Engineer: The target is a response regulator with a CheY-like receiver domain and a winged-helix DNA-binding domain, possibly only partly represented by this sequence: MASVLVIEDNEDNLELIRFILEAHGYRVDHAASGLEGVARALTLIPDFILLDIQLPDIDGEEVLRRIREQEAGRHIPIIAVTSYAMSGDRERLLAAGCNGYIEKPIDPYTIIGQIMMVVSQSYDKS

The starting minibinder is: SPPMSKKELEEVLADLKFVLDEVEKGGDPEEVIEILDKIKHKSMILILLAYIFKVAVETGSESVFRRFKRVAKRHIRKIERQLAAM

Predicted structure:
Amino acid sequence: MASVLVIEDNEDNLELIRFILEAHGYRVDHAASGLEGVARALTLIPDFILLDIQLPDIDGEEVLRRIREQEAGRHIPIIAVTSYAMSGDRERLLAAGCNGYIEKPIDPYTIIGQIMMVVSQSYDKS
Amino acid sequence: SPPMSKKELEEVLADLKFVLDEVEKGGDPEEVIEILDKIKHKSMILILLAYIFKVAVETGSESVFRRFKRVAKRHIRKIERQLAAM
Repeated sequence: MASVLVIEDNEDNLELIRFILEAHGYRVDHAASGLEGVARALTLIPDFILLDIQLPDIDGEEVLRRIREQEAGRHIPIIAVTSYAMSGDRERLLAAGCNGYIEKPIDPYTIIGQIMMVVSQSYDKS
Repeated sequence: SPPMSKKELEEVLADLKFVLDEVEKGGDPEEVIEILDKIKHKSMILILLAYIFKVAVETGSESVFRRFKRVAKRHIRKIERQLAAM
């Protein structure tokens, strides 16, 4: 069973994401803040991370930096969940080390395909 | 997206109460889908409710229907609290 860490402070967003992931056979762990997210990422070493960029304590770029600076977190696929209206942030987040992004609002019918595409490409060494 | 206005919240609340009552009565699933599809763009939790209901209908799963009702009731209470604060 593949594992995912969802870093998300909004209960409604979490419930949507958890329902979809669990329906597709994932084991879901959750962090409600960026700092908790960093700690859990490095403890759990999930198969991938869904990272909401807007968090109550630190921003998503800082979460990325803290995970990537540790050897254990260097290769975990990280998918940012973000608003389209922040296009400069998308480019910055990709440069900071996320492997892909999903724009809000989440589409329940396409999100698993989007995740799988990013995760599979993260293992591509070419 | 701006937050929903008081009028929008009242309309969503009325729609959700109608939908929940129809589901609890075993009413027409197509009517429920139609209403949920109409309002789902207004928030991510409404997208979830529309999706959960379609999954419940497609699978016939009682546990997914129970989850739909639980999430709908929780969101109704949230909207009622928001309206009371306005």

Where do they meet?

Analyst: Binder helices 3 and 4 cover a hydrophobic target patch of L16, F19, I20 and the loop bearing P108 and Y109. Beside it, the target's D12, E15 and E22 form salt bridges with binder K78, R74 and R67, respectively. All structures and outcomes here are computed, not measured.

Engineer: The starting design is our first template. What does V55S do?

Analyst: Binder V55 rests on target F19. Serine is predicted to diminish binding greatly, and no reliable pose emerges. A small hydroxyl group probably covers the aromatic ring poorly.

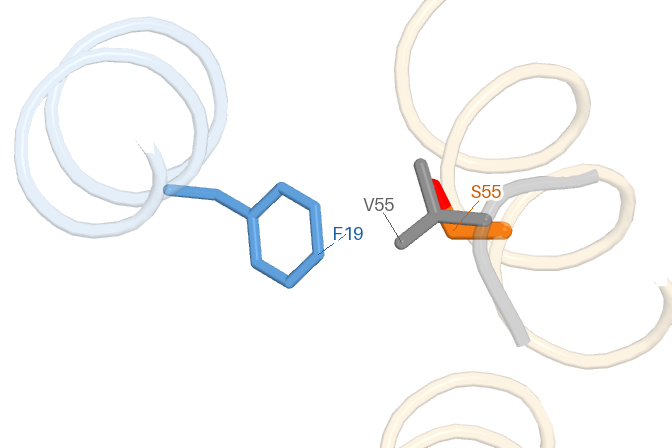
V55S beside target F19, with the old side chain gray, the new one orange and the target blue. Each close-up shows one of several predicted models, with close polar atoms joined by dashes; the text goes by what most predictions agree on, which may be fewer bonds.

Engineer: And I47Y?

Analyst: I47 lies against the target's loop prolines, P105 and P108. The mutation brings a large predicted loss. Placement becomes uncertain, perhaps because tyrosine is too bulky here.

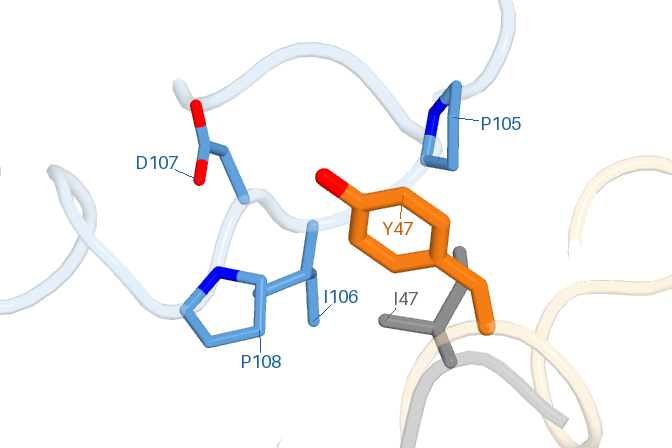
I47Y with target P105, I106, D107 and P108.

Engineer: What about Y51K?

Analyst: Y51 spans target F19, I20, P108 and Y109. Lysine makes a far poorer predicted binder, with no dependable pose. A flexible, charged chain presumably cannot replace a ring bridging helix and loop.

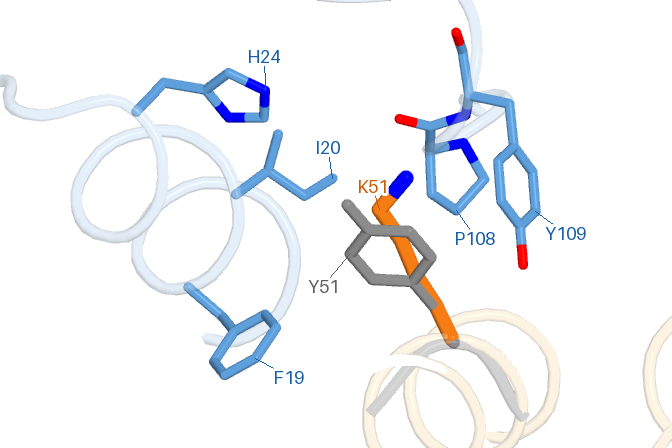
Y51K laid onto the earlier pose, with target F19, I20, H24, P108 and Y109.

Engineer: How do I47T and I52M fare together?

Analyst: I47 meets the target prolines, and I52 meets F19. The pair is predicted to boost binding and becomes the template. T47 touches target L16 and P108, M52 keeps F19, and binder M44 leaves target N13, L16 and K104. Helix 3 may settle differently, but neither mutation can be credited alone.

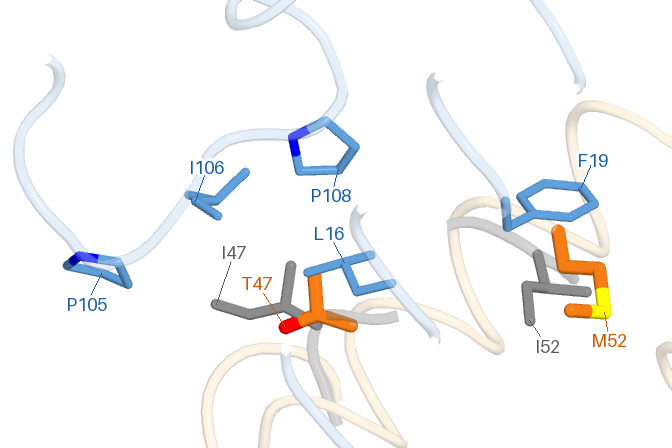
I47T and I52M with target L16, F19, P105, I106 and P108.

Engineer: What happens with S63A?

Analyst: S63, on helix 4, has no persistent target contact. Predicted binding is essentially unchanged, so the template stays. Alanine makes no lasting contact either, which probably explains it.

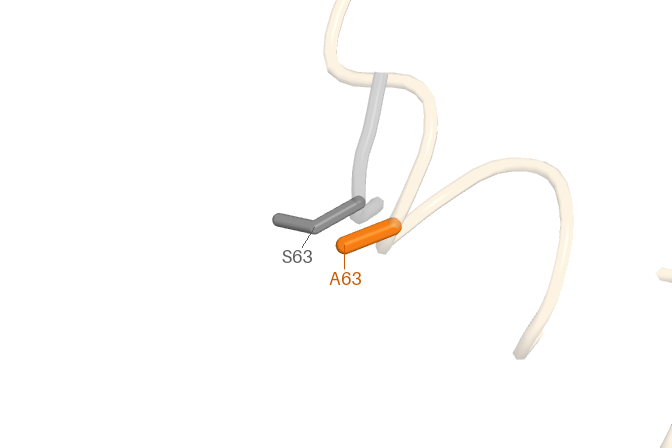
S63A, with no target residue close enough to draw.

Engineer: And a round combining I45R and R67M?

Analyst: I45 touches target D12, while R67 lies on F19 and pairs with E22. This variant scores far below the template and lacks a trustworthy pose. Methionine cannot form that salt bridge, though the new arginine could also be responsible.

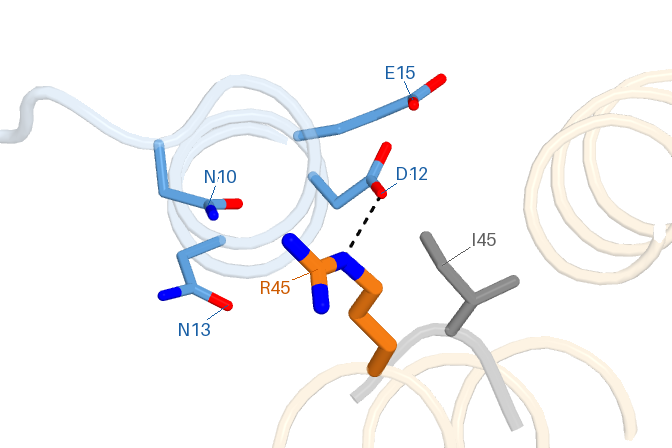
I45R with target N10, D12, N13 and E15.

Engineer: What does M52L do?

Analyst: M52 sits against target F19. Leucine is predicted to diminish binding sharply, leaving the pose unresolved. Both isoleucine and methionine allow this contact, so shape may matter beyond hydrophobicity.

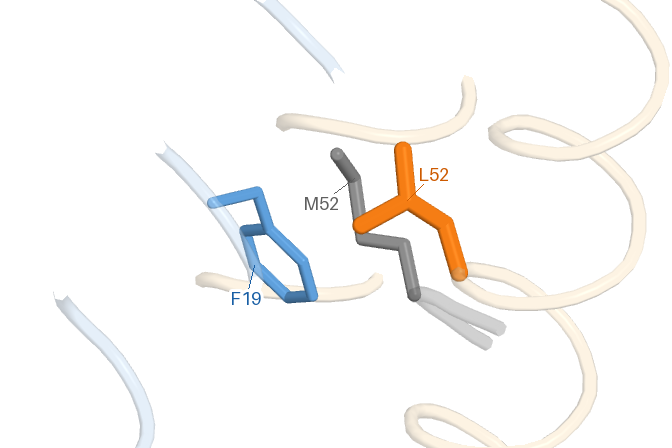
M52L beside target F19.

Engineer: How about V71H?

Analyst: V71, on helix 4, only grazes target E15. Histidine gives a predicted loss. It contacts E15 more fully, and binder M44 regains target L16, so the contacts do not explain the result.

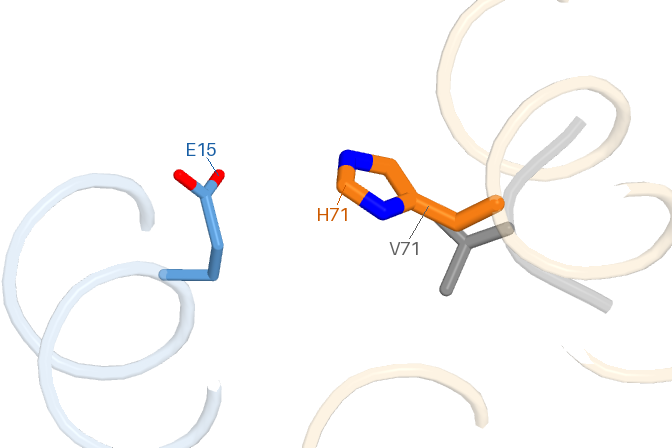
V71H beside target E15.

Engineer: And I45G with V64H?

Analyst: I45 leans on target D12, and V64 on F19. The result is a much poorer predicted binder without a settled pose. Glycine may loosen helix 3 and remove packing, while histidine may be too large or polar beside F19.

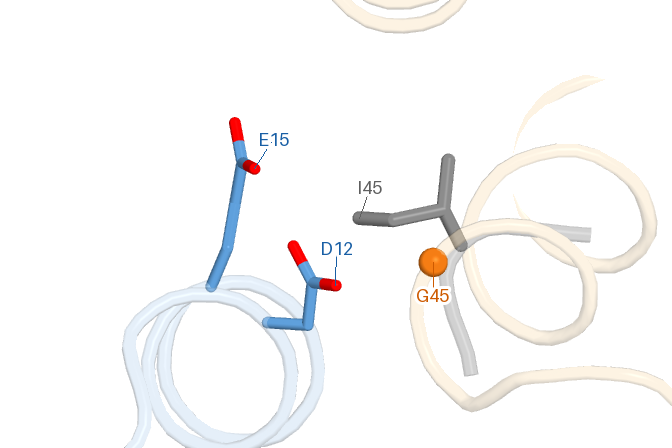
I45G with target D12 and E15.

Engineer: What if M52L comes with K54V?

Analyst: M52 contacts target F19, and K54 brushes Y109. The pair scores below the template. Both replacements keep those contacts, and binder M44 regains target N13, L16 and K104. However, binder Y51, V55 and R67 lose target I20, F19 and E22, respectively, suggesting a less favorable seating. The loss is smaller than with M52L alone, for no obvious reason.

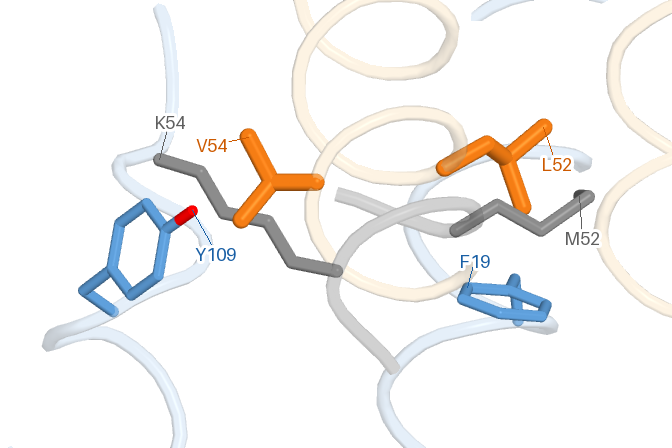
M52L and K54V with target F19 and Y109.

Engineer: What comes of V64F?

Analyst: V64 meets target F19 from helix 4. Phenylalanine is predicted to diminish binding. It still reaches F19, but target L16 loses binder T47 and gains M44. The larger ring may nudge the binder aside.

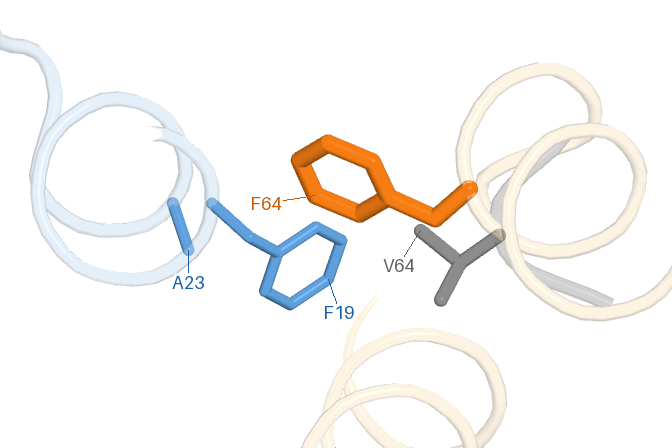
V64F with target F19 and A23.

Engineer: And M44V?

Analyst: In the template, M44 on helix 3 rests against target D12. Valine brings a large predicted gain and is carried forward. It keeps D12 and adds target L16. A compact, branched side chain probably fits that leucine with less flexibility to give up.

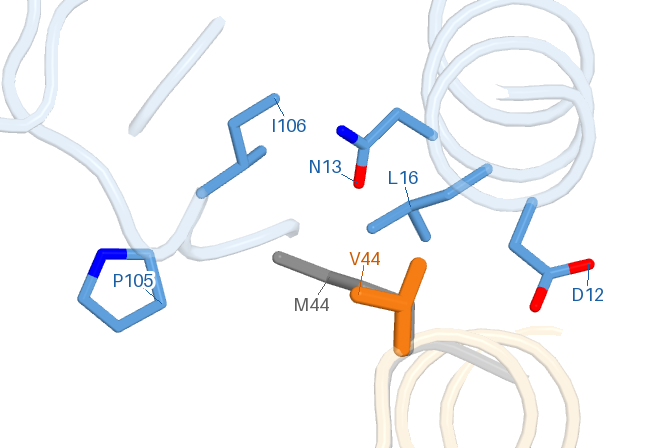
M44V with target D12, N13, L16, P105 and I106.

Engineer: How does V44T with I45Y compare?

Analyst: V44 touches target D12 and L16, and I45 touches D12. This is a poorer predicted binder than the new template. The same partners remain, so contacts alone offer no explanation. Threonine's polarity or tyrosine's bulk could be the cost.

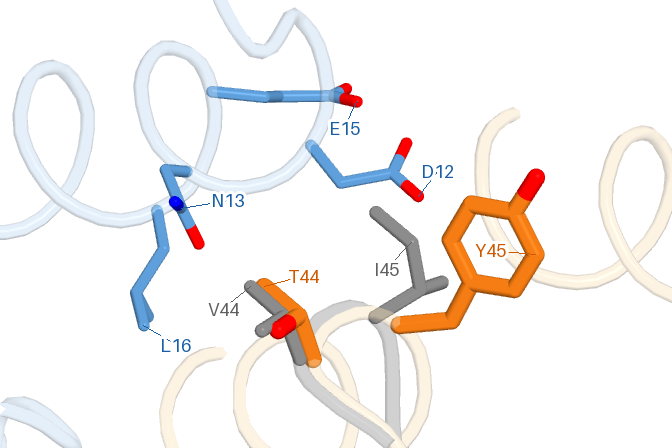
V44T and I45Y with target D12, N13, E15 and L16.

Engineer: What about V12I with L48A?

Analyst: Binder V12, on helix 1, has no regular target partner, whereas L48 covers target E15, L16 and F19. The pair scores about level with the template and is not kept. I12 stays out of contact, and A48 retains only L16. Binder I45 and M52 now touch target E15, and R67 forms a salt bridge with it, possibly compensating.

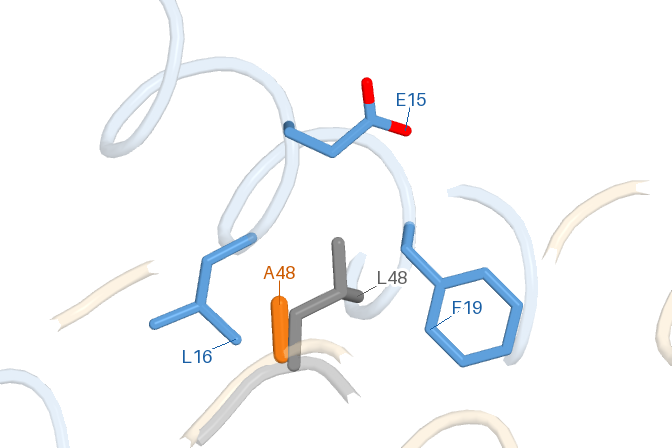
L48A with target E15, L16 and F19.

Engineer: And K54Y?

Analyst: K54 just reaches target Y109. Predicted binding holds about steady, and the template stands. Tyrosine lies more fully against Y109, but that extra contact apparently adds little.

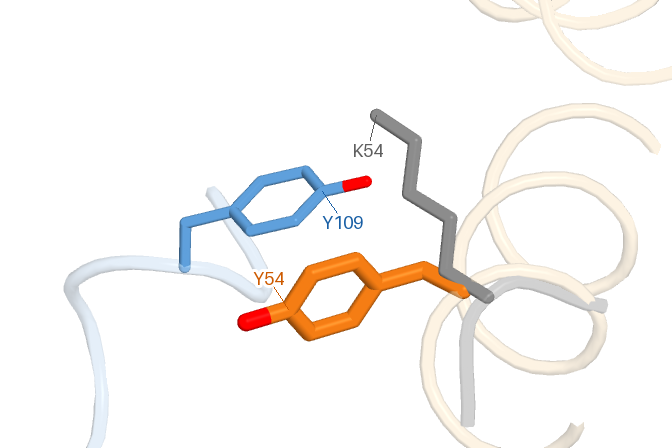
K54Y beside target Y109.

Engineer: What happens in a round pairing P29D with L48A?

Analyst: P29, on helix 2, lacks a stable target contact, while L48 meets target E15, L16 and F19. There is no clear predicted gain or loss, and neither mutation is adopted. D29 finds no steady partner, A48 keeps L16, and the same new contacts with target E15 appear. This again suggests that neighbors make up for the smaller side chain.

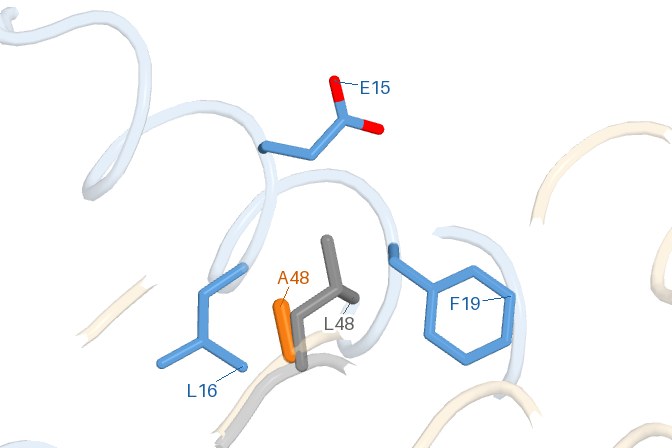
L48A with target E15, L16 and F19.

Engineer: And V44Q with V64D?

Analyst: V44 sits on target D12 and L16, and V64 on F19. Together the mutations are predicted to diminish binding greatly. Q44 only skims target N13, L16, P105 and I106, and D64 has no sustained contact. Polar groups probably suit these hydrophobic surfaces poorly, though their separate effects are unknown.

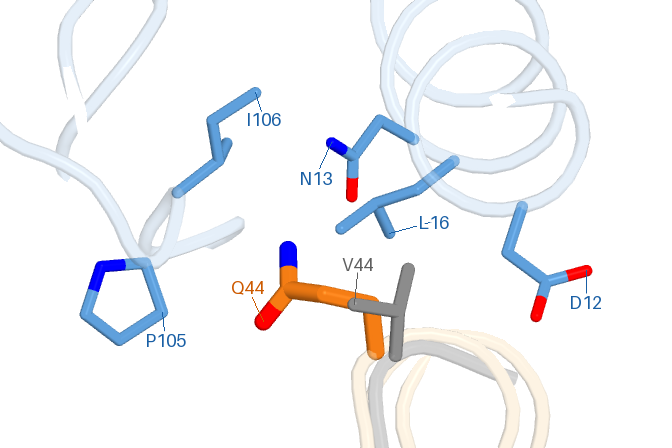
V44Q with target D12, N13, L16, P105 and I106.

Engineer: Which design comes out best overall?

Analyst: The one carrying M44V, I47T and I52M, a far better predicted binder than the start, with a confidently modelled interface: SPPMSKKELEEVLADLKFVLDEVEKGGDPEEVIEILDKIKHKSVILTLLAYMFKVAVETGSESVFRRFKRVAKRHIRKIERQLAAM

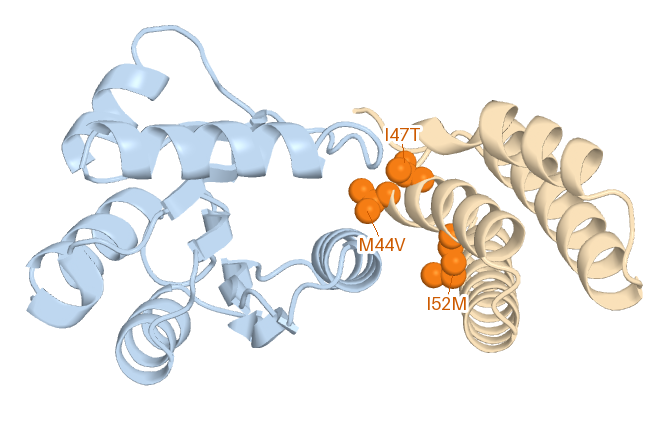
The final complex, with the target pale blue, the binder pale orange and side chains that differ from the start as orange spheres.

Engineer: So what does this target want from a binder?

Analyst: The predictions favor closely fitted hydrophobic cover over target L16 and F19. Binder Y51 supplies an aromatic ring linking F19 and I20 to the target loop, while binder M52, V55 and V64 surround F19. Compact, nonpolar valine at 44 gives the clearest predicted gain. Threonine at 47 is favored together with methionine at 52. Around this core, the best design keeps I45 against target D12, and R67, R74 and K78 paired with the target's acids, though no round isolates those contacts.

The predictions disfavor serine at 55, lysine at 51, large rings at 47 or 64, leucine at 52 and histidine at 71. Polar replacements at 44 and 64 also fare poorly, but appear only in double mutations. Binder position 48 tolerates alanine in both pairings, 54 accepts tyrosine, and 63 accepts alanine. Side-chain fit around the hydrophobic patch appears to matter more than added contact at its edges.